Designing a minibinder against a zinc ribbon domain-containing protein

The site on this zinc ribbon domain-containing protein from Gammaproteobacteria poses a mixed chemical problem. Its helices present nonpolar side chains alongside acidic ones, so a binder has to cover greasy surface without leaving nearby carboxylates stranded from water or a partner. The starting design is an arginine-rich, 63-residue minibinder that meets the site with two helices. All structures here are computed models, and all outcomes are predictions drawn from them, not measurements.

Target sequence: MERCPCCNARLRERIVCARCQADLSVLIHSAQAAEAWLSIAMDYLATGELEQSITALEFSLALNKTQLAFVFRDFMIEQQTQKILNLLAEKQVLAAKQILYAMRGLFAYSAGLQKLNTFNDYLLLNPQP

Starting binder: MSDRDRDRRRARRRARRRVIRLLAPLIEFIERSGLSREERRAIVRSVRPRARRVLRDAAADDQ

Predicted complex (target, then binder):
């Protein structure tokens, strides 16, 4: 943050604006906390903790909406969609459902995941030989 | 060096390797996204310091 959001004066590394005396500590801490939560979300995804990764991403976005966080969300959707398709190709319908359940918080952002979930539920109700 | 110190070093190496495996596919995803060239550059610029630090630390741990 290089300029005061209240008066547009240069901050010059201050957390209190020299012109309007606005205390920016909450905004600066929210942006720093959001970056930390996004890092945590990436770590969780890297270790396969999918639901925890999504929760950490949601915390990050609640604190500060960044384009990197949105791109990371879309990356998770694509990566997990491919895993679900691979599992379904191997007839692993229950394993695919476990991923779909963990991804449920992101269904609003992916028509593909919604369609896969509907198809997977159909397969669960109509077991194939 | 204590057993605890060796365990912490091994755990850090494993975590760094896992994060490196995530960063390469993420950067590739950013490159082929529907974003403009300037948007992609801005996102890569925000990720690059983390990627450089992780790669540097992983190379040191492999020795």
């Amino acid at each position: 943050m290089e300029r005061c959001p209240c008066c547009n004066a240069r901050l010059r590394e201050r957390i209190v604006c020299a012109r309007c005396q606005a205390d920016l500590s909450v905004l600066i801490h929210s942006a720093q906390a959001a970056e930390a939560w996004l890092s945590i979300a990436m770590d969780y995804l890297a270790t396969g903790e999918l639901e925890q990764s999504i929760t950490a991403l949601e915390f990050s976005l609640a604190l500060n909406k960044t384009q990197l966080a949105f791109v990371f969300r879309d990356f998770m959707i694509e990566q997990q969609t491919q895993k679900i398709l691979n599992l379904l190709a191997e007839k692993q319908v229950l394993a695919a459902k476990q991923i779909l359940y963990a991804m449920r918080g992101l269904f609003a952002y992916s028509a593909g995941l919604q369609k896969l979930n509907t198809f997977n539920d159909y397969l669960l109700l109509n077991p194939q030989p | 060096m204590s057993d605890r110190d060796r365990d912490r070093r091994r755990a850090r190496r494993r975590a760094r390797r896992r994060v490196i495996r995530l960063l390469a596919p993420l950067i590739e995803f950013i490159e082929r996204s529907g974003l403009s060239r300037e948007e992609r550059r801005a996102i890569v610029r925000s990720v690059r310091p983390r990627a450089r630090r992780v790669l540097r630390d992983a190379a040191a741990d492999d020795q």

Each mutant is built on the running best and compared with it.

1. R18L+R50F is predicted to strengthen binding and becomes the running best. On the binder's first helix, L18 keeps the arginine's contact with target A46 but lets go of T47. On the second, F50 gives up a hydrogen bond to target S39, still lies against that serine, and reaches M42. Covering the methionine with a ring plausibly helps, though the two substitutions cannot be separated.

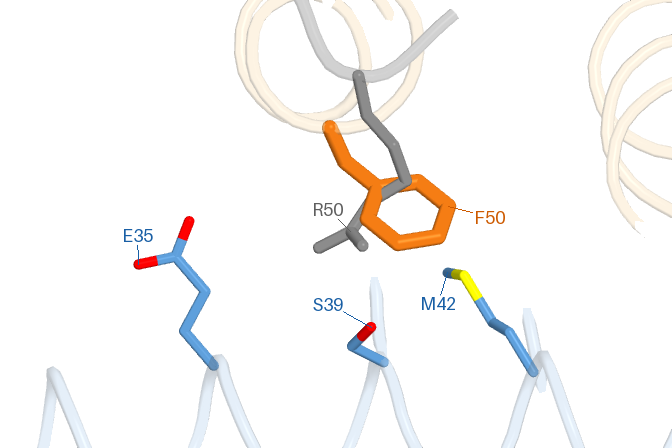
R50F beside target E35, S39 and M42, with the old side chain gray, the new one orange and target residues blue. Here and below, any dashes link polar atoms that lie close in one sampled model; the discussion ignores those that don't recur across predictions.

2. With R14I+F50R the modelled interaction gets weaker, and the running best stands. Binder position 14 has no steady target contact either way. Arginine at 50 recovers the hydrogen bond to target S39 but loses M42, which suggests that nonpolar contact is worth more here than that bond.

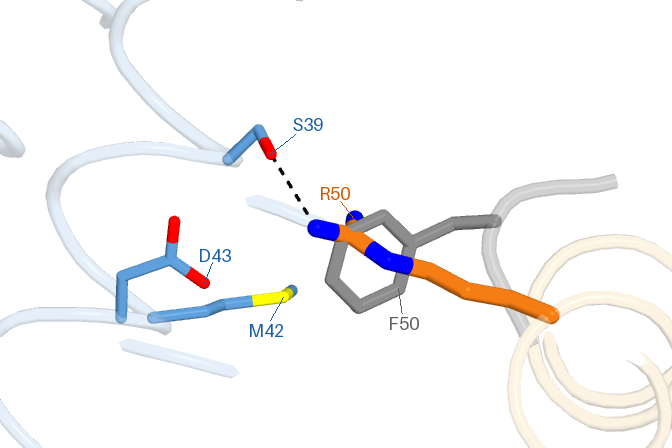
F50R with target S39, M42 and D43.

3. L18N+R32K is a far poorer predicted binder and is dropped. In the running best, L18 rests on target A46 and R32 forms a salt bridge with target E78. The mutant cannot be placed reliably on the target, so there are no new contacts to interpret. A short, polar asparagine may suit the alanine surface badly, but the lysine cannot yet be excluded.

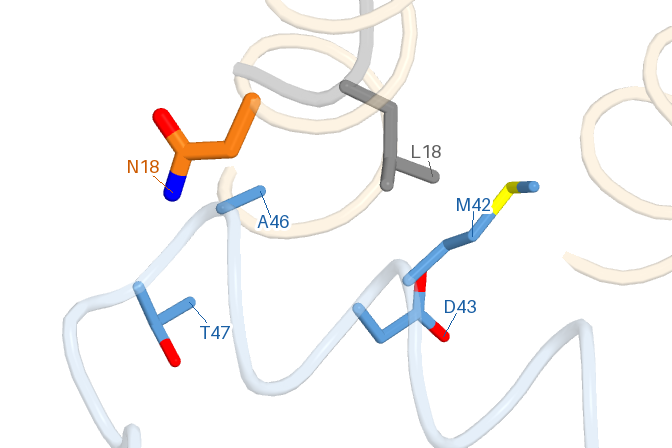
L18N with target M42, D43, A46 and T47.

4. E39D+I43L leaves predicted binding about the same and is not kept. Either acid at binder position 39 only grazes target Q67. Leucine at 43 retains the isoleucine's contacts with target Q67 and L68 but loses V71, while binder F50 picks up target L38. These small shifts may offset one another.

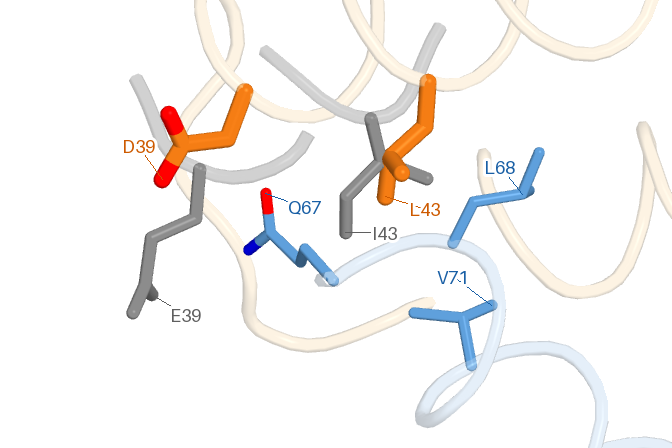
I43L and E39D near target Q67, L68 and V71.

5. L18F+L26F is predicted to stabilize the complex greatly, and both substitutions go forward. Binder position 18 moves from target A46 to M42. At 26, where leucine touched only target F75, phenylalanine spans L68, V71, F72 and F75. Binder F50 also spreads onto target E35, L38 and L68, although binder I30 and V47 lose their contacts. The likeliest source of the gain is the F26 ring filling a hydrophobic patch that leucine left mostly uncovered.

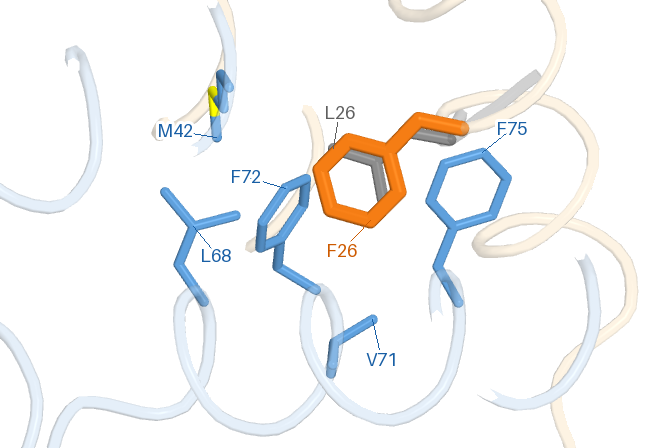
L26F among target M42, L68, V71, F72 and F75.

6. V19T+R21A+F29Y is predicted to weaken binding and is set aside. Binder position 19 stays off the target, and Y29 touches the same target residues as F29: V71, D74, F75 and E78. Alanine at 21 still meets target A46 but lacks the arginine's hydrogen bond to its backbone. Binder F18 gains A46, while L22 loses target F72. The lost bond or the lost packing could account for the decline.

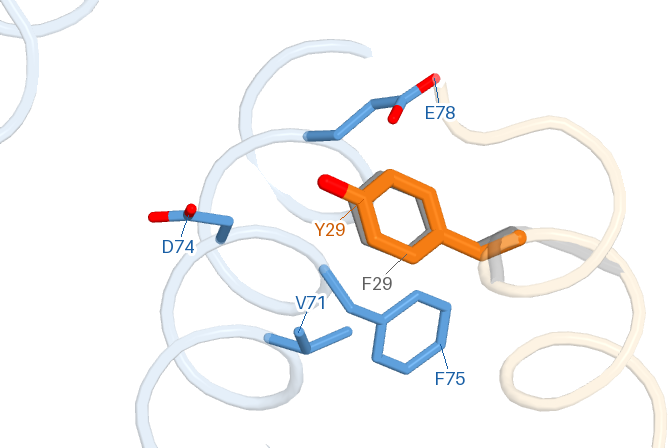
F29Y against target V71, D74, F75 and E78.

7. For R21W+I43S+V54H the modelled interaction gets weaker, so the running best is unchanged. Binder W21 abandons target A46, backbone hydrogen bond included, and merely brushes Q79. Serine at 43 largely loses the isoleucine's contact with target Q67, and binder L22 again leaves F72. A new hydrogen bond from H54 to target D43 and extra packing by binder F26 and L35 apparently do not compensate.

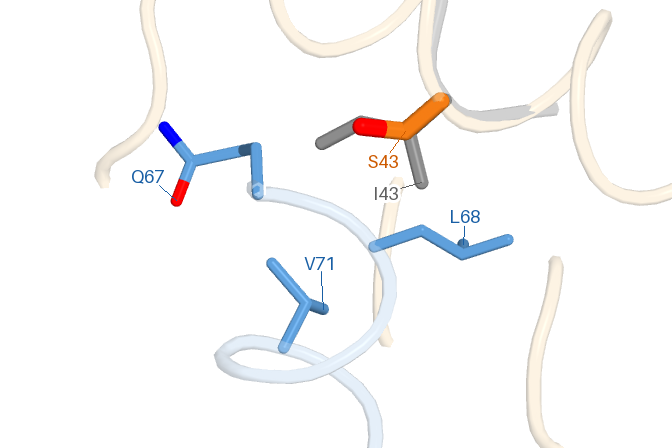
I43S near target Q67, L68 and V71.

8. F29L+V47L is predicted to destabilize the complex severely and is discarded. Binder residue 47 goes from skimming target L68 to packing against both it and M42. Leucine at 29, however, keeps only target F75 and E78, releasing V71 and D74. It probably lacks the breadth of a ring lying along this helix, though crowding at 47 could contribute.

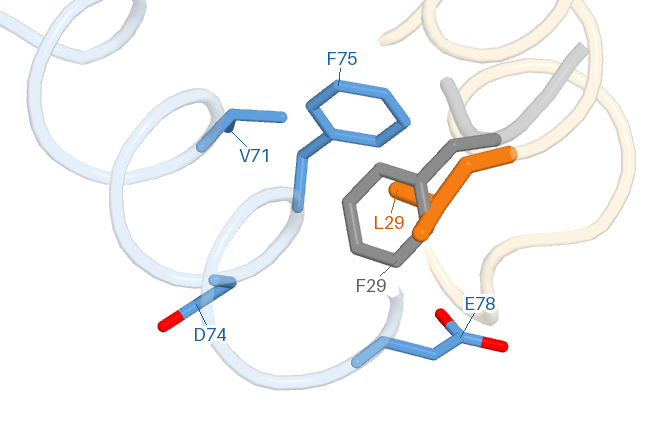
F29L with target V71, D74, F75 and E78.

9. F18L+V19T+P25D is a better predicted binder and takes over as the running best. Binder L18 shifts from target M42 to A46 and T47, and T19 donates or shares a hydrogen bond with target D43, which valine's side chain cannot do. D25 lies against target F75 as the proline did. Binder L23 and F26 now reach M42, and L22 trades F72 for F75, while R21 leaves A46. The new bond and the repacking may both help. V19T made no such bond in mutant 6, so its value seems to depend on its neighbours.

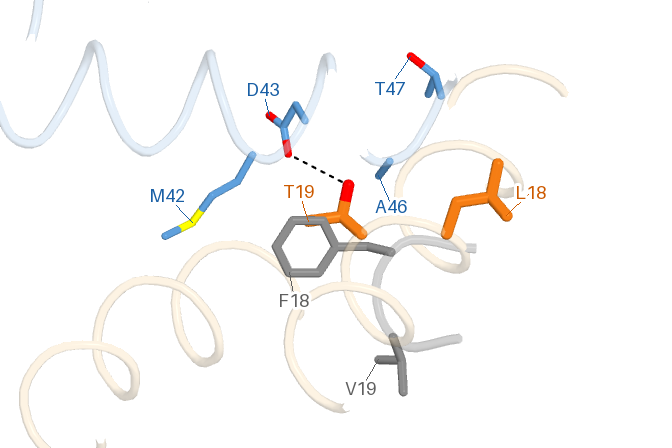
F18L and V19T with target M42, D43, A46 and T47.

10. F29Y+V44I makes no appreciable difference to the modelled interaction and is not adopted. Binder position 44 stays clear of the target, and tyrosine reproduces the phenylalanine's contacts with target V71, D74, F75 and E78. Position 29 appears to tolerate a hydroxyl provided the ring remains.

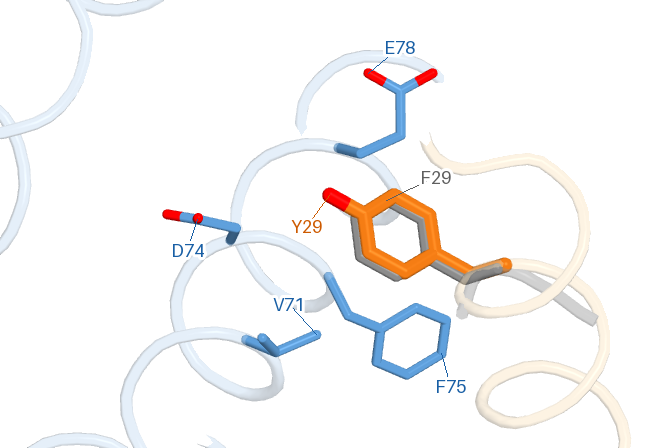
F29Y alongside target V71, D74, F75 and E78.

11. L22I+F29Y+F50Y is predicted to weaken binding sharply and is rejected. Binder Y29 holds its usual contacts, but the β-branched I22 keeps only target L45 and A46, losing M42 and F75. Y50 hydrogen-bonds to target D43 and retains S39 and M42 while leaving E35, L38 and L68. Binder T19 loses its own bond to D43, and L18 comes off the target. Since F29Y was tolerated before, 22 and 50 are the likely causes.

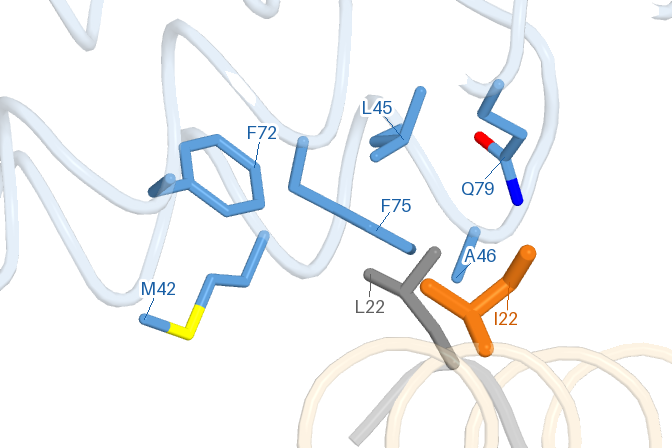
L22I among target M42, L45, A46, F72, F75 and Q79.

12. L18V+T19P+F50M gives a far weaker modelled interaction and goes no further. Binder V18 keeps target A46 but not T47. P19 also touches A46, but cannot hydrogen-bond to target D43 and may distort its own helix. M50 retains only target M42 out of the broad surface that phenylalanine covered. Each loss could matter, and new contacts from the binder's second helix to target L68 and V71 do not rescue the design.

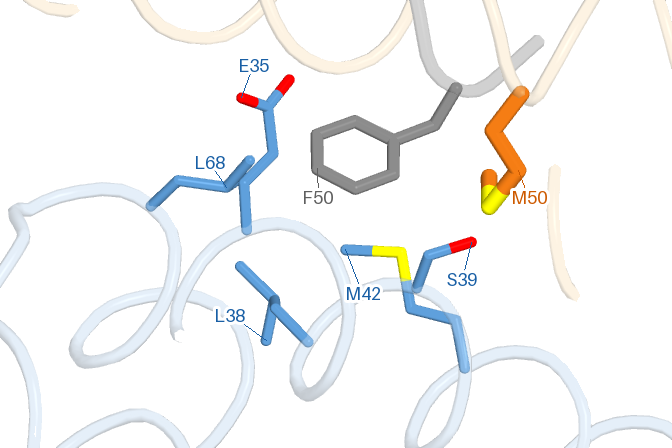
F50M with target E35, L38, S39, M42 and L68.

13. A15S+F29L is a much poorer predicted binder, and the running best holds. Alanine and serine at binder position 15 both scarcely reach target T47. L29 once more loses target V71 and D74, and binder L23 leaves M42, although the second helix gains some contact. This repeat of mutant 8's result, with a different companion substitution, argues strongly for a ring at 29.

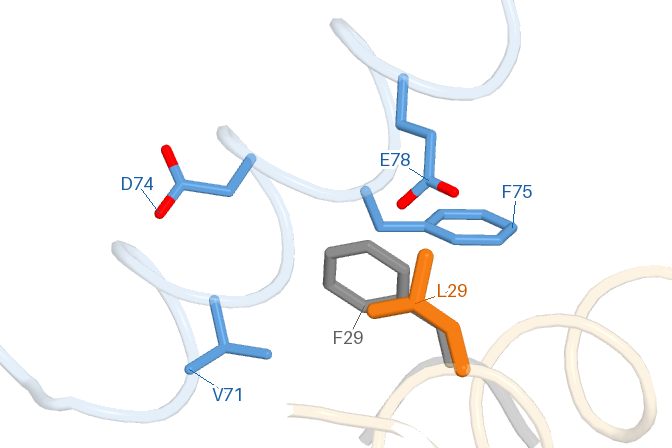
F29L beside target V71, D74, F75 and E78.

14. L18W+F26Y+F29S is predicted to destabilize the complex greatly and is not retained. The model settles on no dependable arrangement, so any explanation rests on the old contacts. Serine removes the ring lying on target V71, D74, F75 and E78, tyrosine adds a polar group to the patch around target F72, and tryptophan brings much more bulk to target A46 and T47.

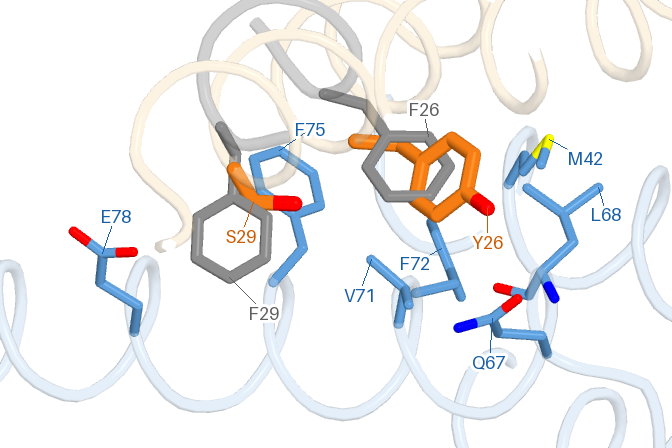
F26Y and F29S, with the mutant laid onto the earlier design's pose, near target M42, Q67, L68, V71, F72, F75 and E78.

15. With F29T+L35N+R53Q the modelled interaction gets weaker, and none of the three is kept. Binder T29 touches only target F75. In the binder's loop, N35 loses the leucine's faint contact with target Q67 and V71, and neutral Q53 gives up the arginine's salt bridge to target E35. The missing ring is again suspect, though the contacts do not explain why the decline is smaller than in the F29L mutants.

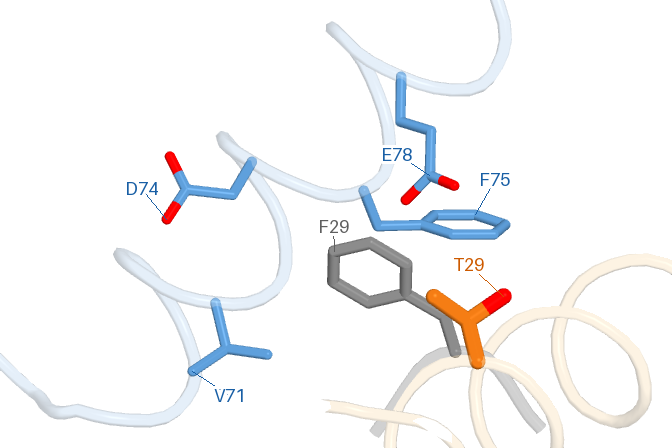
F29T with target V71, D74, F75 and E78.

16. R32K+L35F is predicted to bind about as well as the running best, which stays. Binder K32 loses the salt bridge to target E78, while F35 turns a glancing contact with target V71 into proper packing. Either these cancel or neither matters much. That points to L18N as the likelier problem in mutant 3.

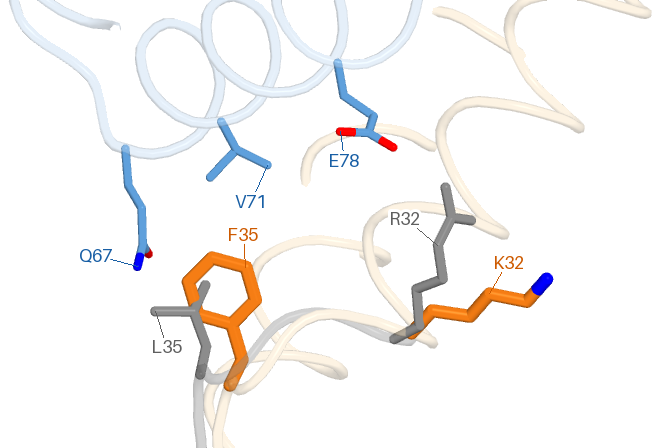
L35F and R32K near target Q67, V71 and E78.

17. L18V+I43F+S46V is predicted to weaken binding greatly and is left behind. Binder V46, replacing a serine that just skimmed target L68, meets target E35, L38, S39 and L68 and makes a backbone hydrogen bond to S39. F43 moves from target Q67 to L68. Meanwhile V18 hardly reaches target A46, T19 loses target D43, and binder L22 and L23 lose M42. The added bulk on the second helix may reseat the binder at the first helix's expense.

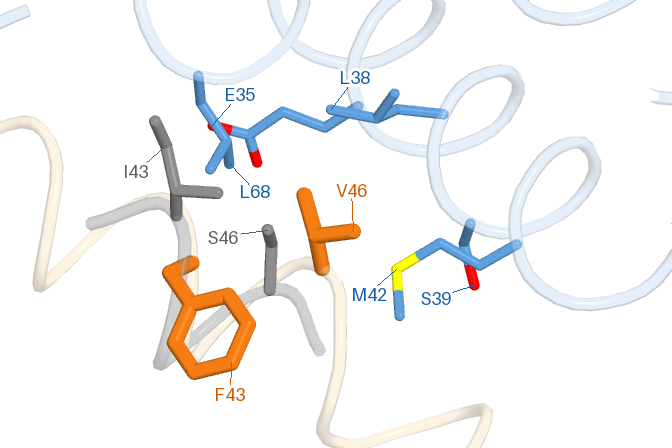
S46V and I43F, with the old binder laid onto the new pose, near target E35, L38, S39, M42 and L68.

18. F26Y+E39D is a poorer predicted binder and is not carried forward. Binder D39 still just brushes target Q67, as in the neutral mutant 4. Y26 keeps all the phenylalanine's contacts and adds hydrogen bonds to the backbone of target L68 and F72, while binder L18 loses target T47. Burying the hydroxyl probably costs more than those bonds return.

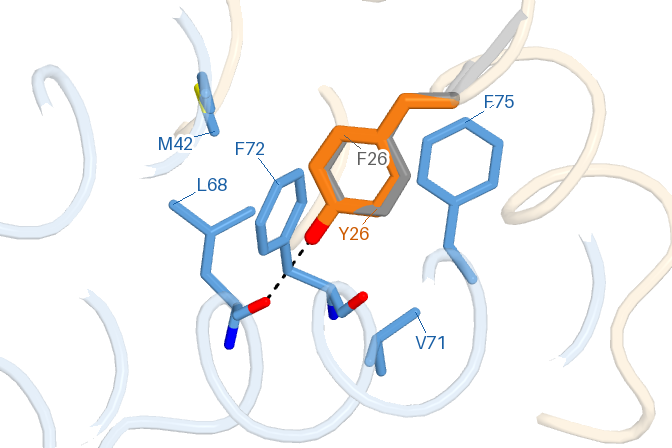
F26Y among target M42, L68, V71, F72 and F75.

19. L18K+E28G leaves the modelled interaction essentially unchanged, and the running best remains. Binder position 28 has no steady target contact before or after. K18 loses target T47 but still rests on A46, presumably through its aliphatic stem, so a charge is tolerated at this position.

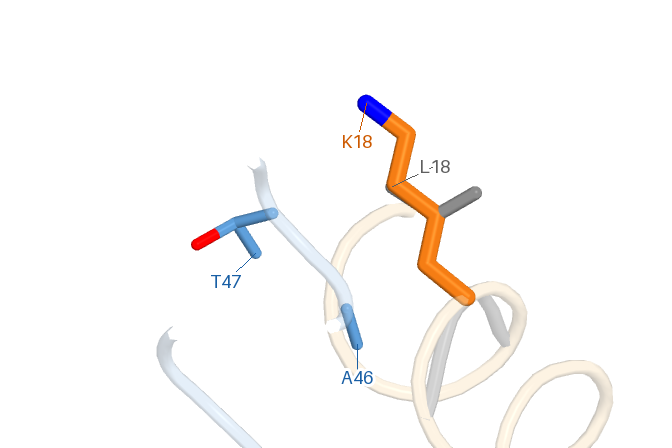
L18K with target A46 and T47.

The best design overall is mutant 9, which carries R18L+V19T+P25D+L26F+R50F relative to the start. It is a far better predicted binder, and its interface is modelled with confidence.

Final binder: MSDRDRDRRRARRRARRLTIRLLADFIEFIERSGLSREERRAIVRSVRPFARRVLRDAAADDQ

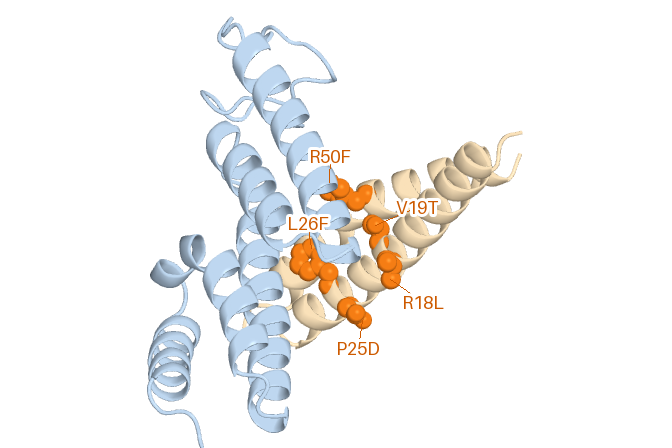
The final complex, with the target pale blue, the binder pale orange and side chains that differ from the start as orange spheres.

The predictions favor a hydrophobic core built around three binder rings. Position 26 wants phenylalanine, without a hydroxyl, against target M42, L68, V71, F72 and F75. Position 29 wants phenylalanine or tyrosine along target V71, D74, F75 and E78. Position 50 does best with phenylalanine across target E35, L38, S39, M42 and L68. Leucines at binder 22 and 23 complete the cover over M42, while leucine or lysine at 18 has the reach to rest on target A46.

Around this core, the favored design pairs binder T19 with target D43, R53 with target E35 and R32 with target E78, although that last bridge appears expendable. The predictions argue against smaller, nonaromatic residues at 29 and, less directly because substitutions came together, against short side chains at 18, isoleucine at 22 and extra bulk at binder 43 and 46. Above all, they disfavor trading nonpolar packing for a new hydrogen bond.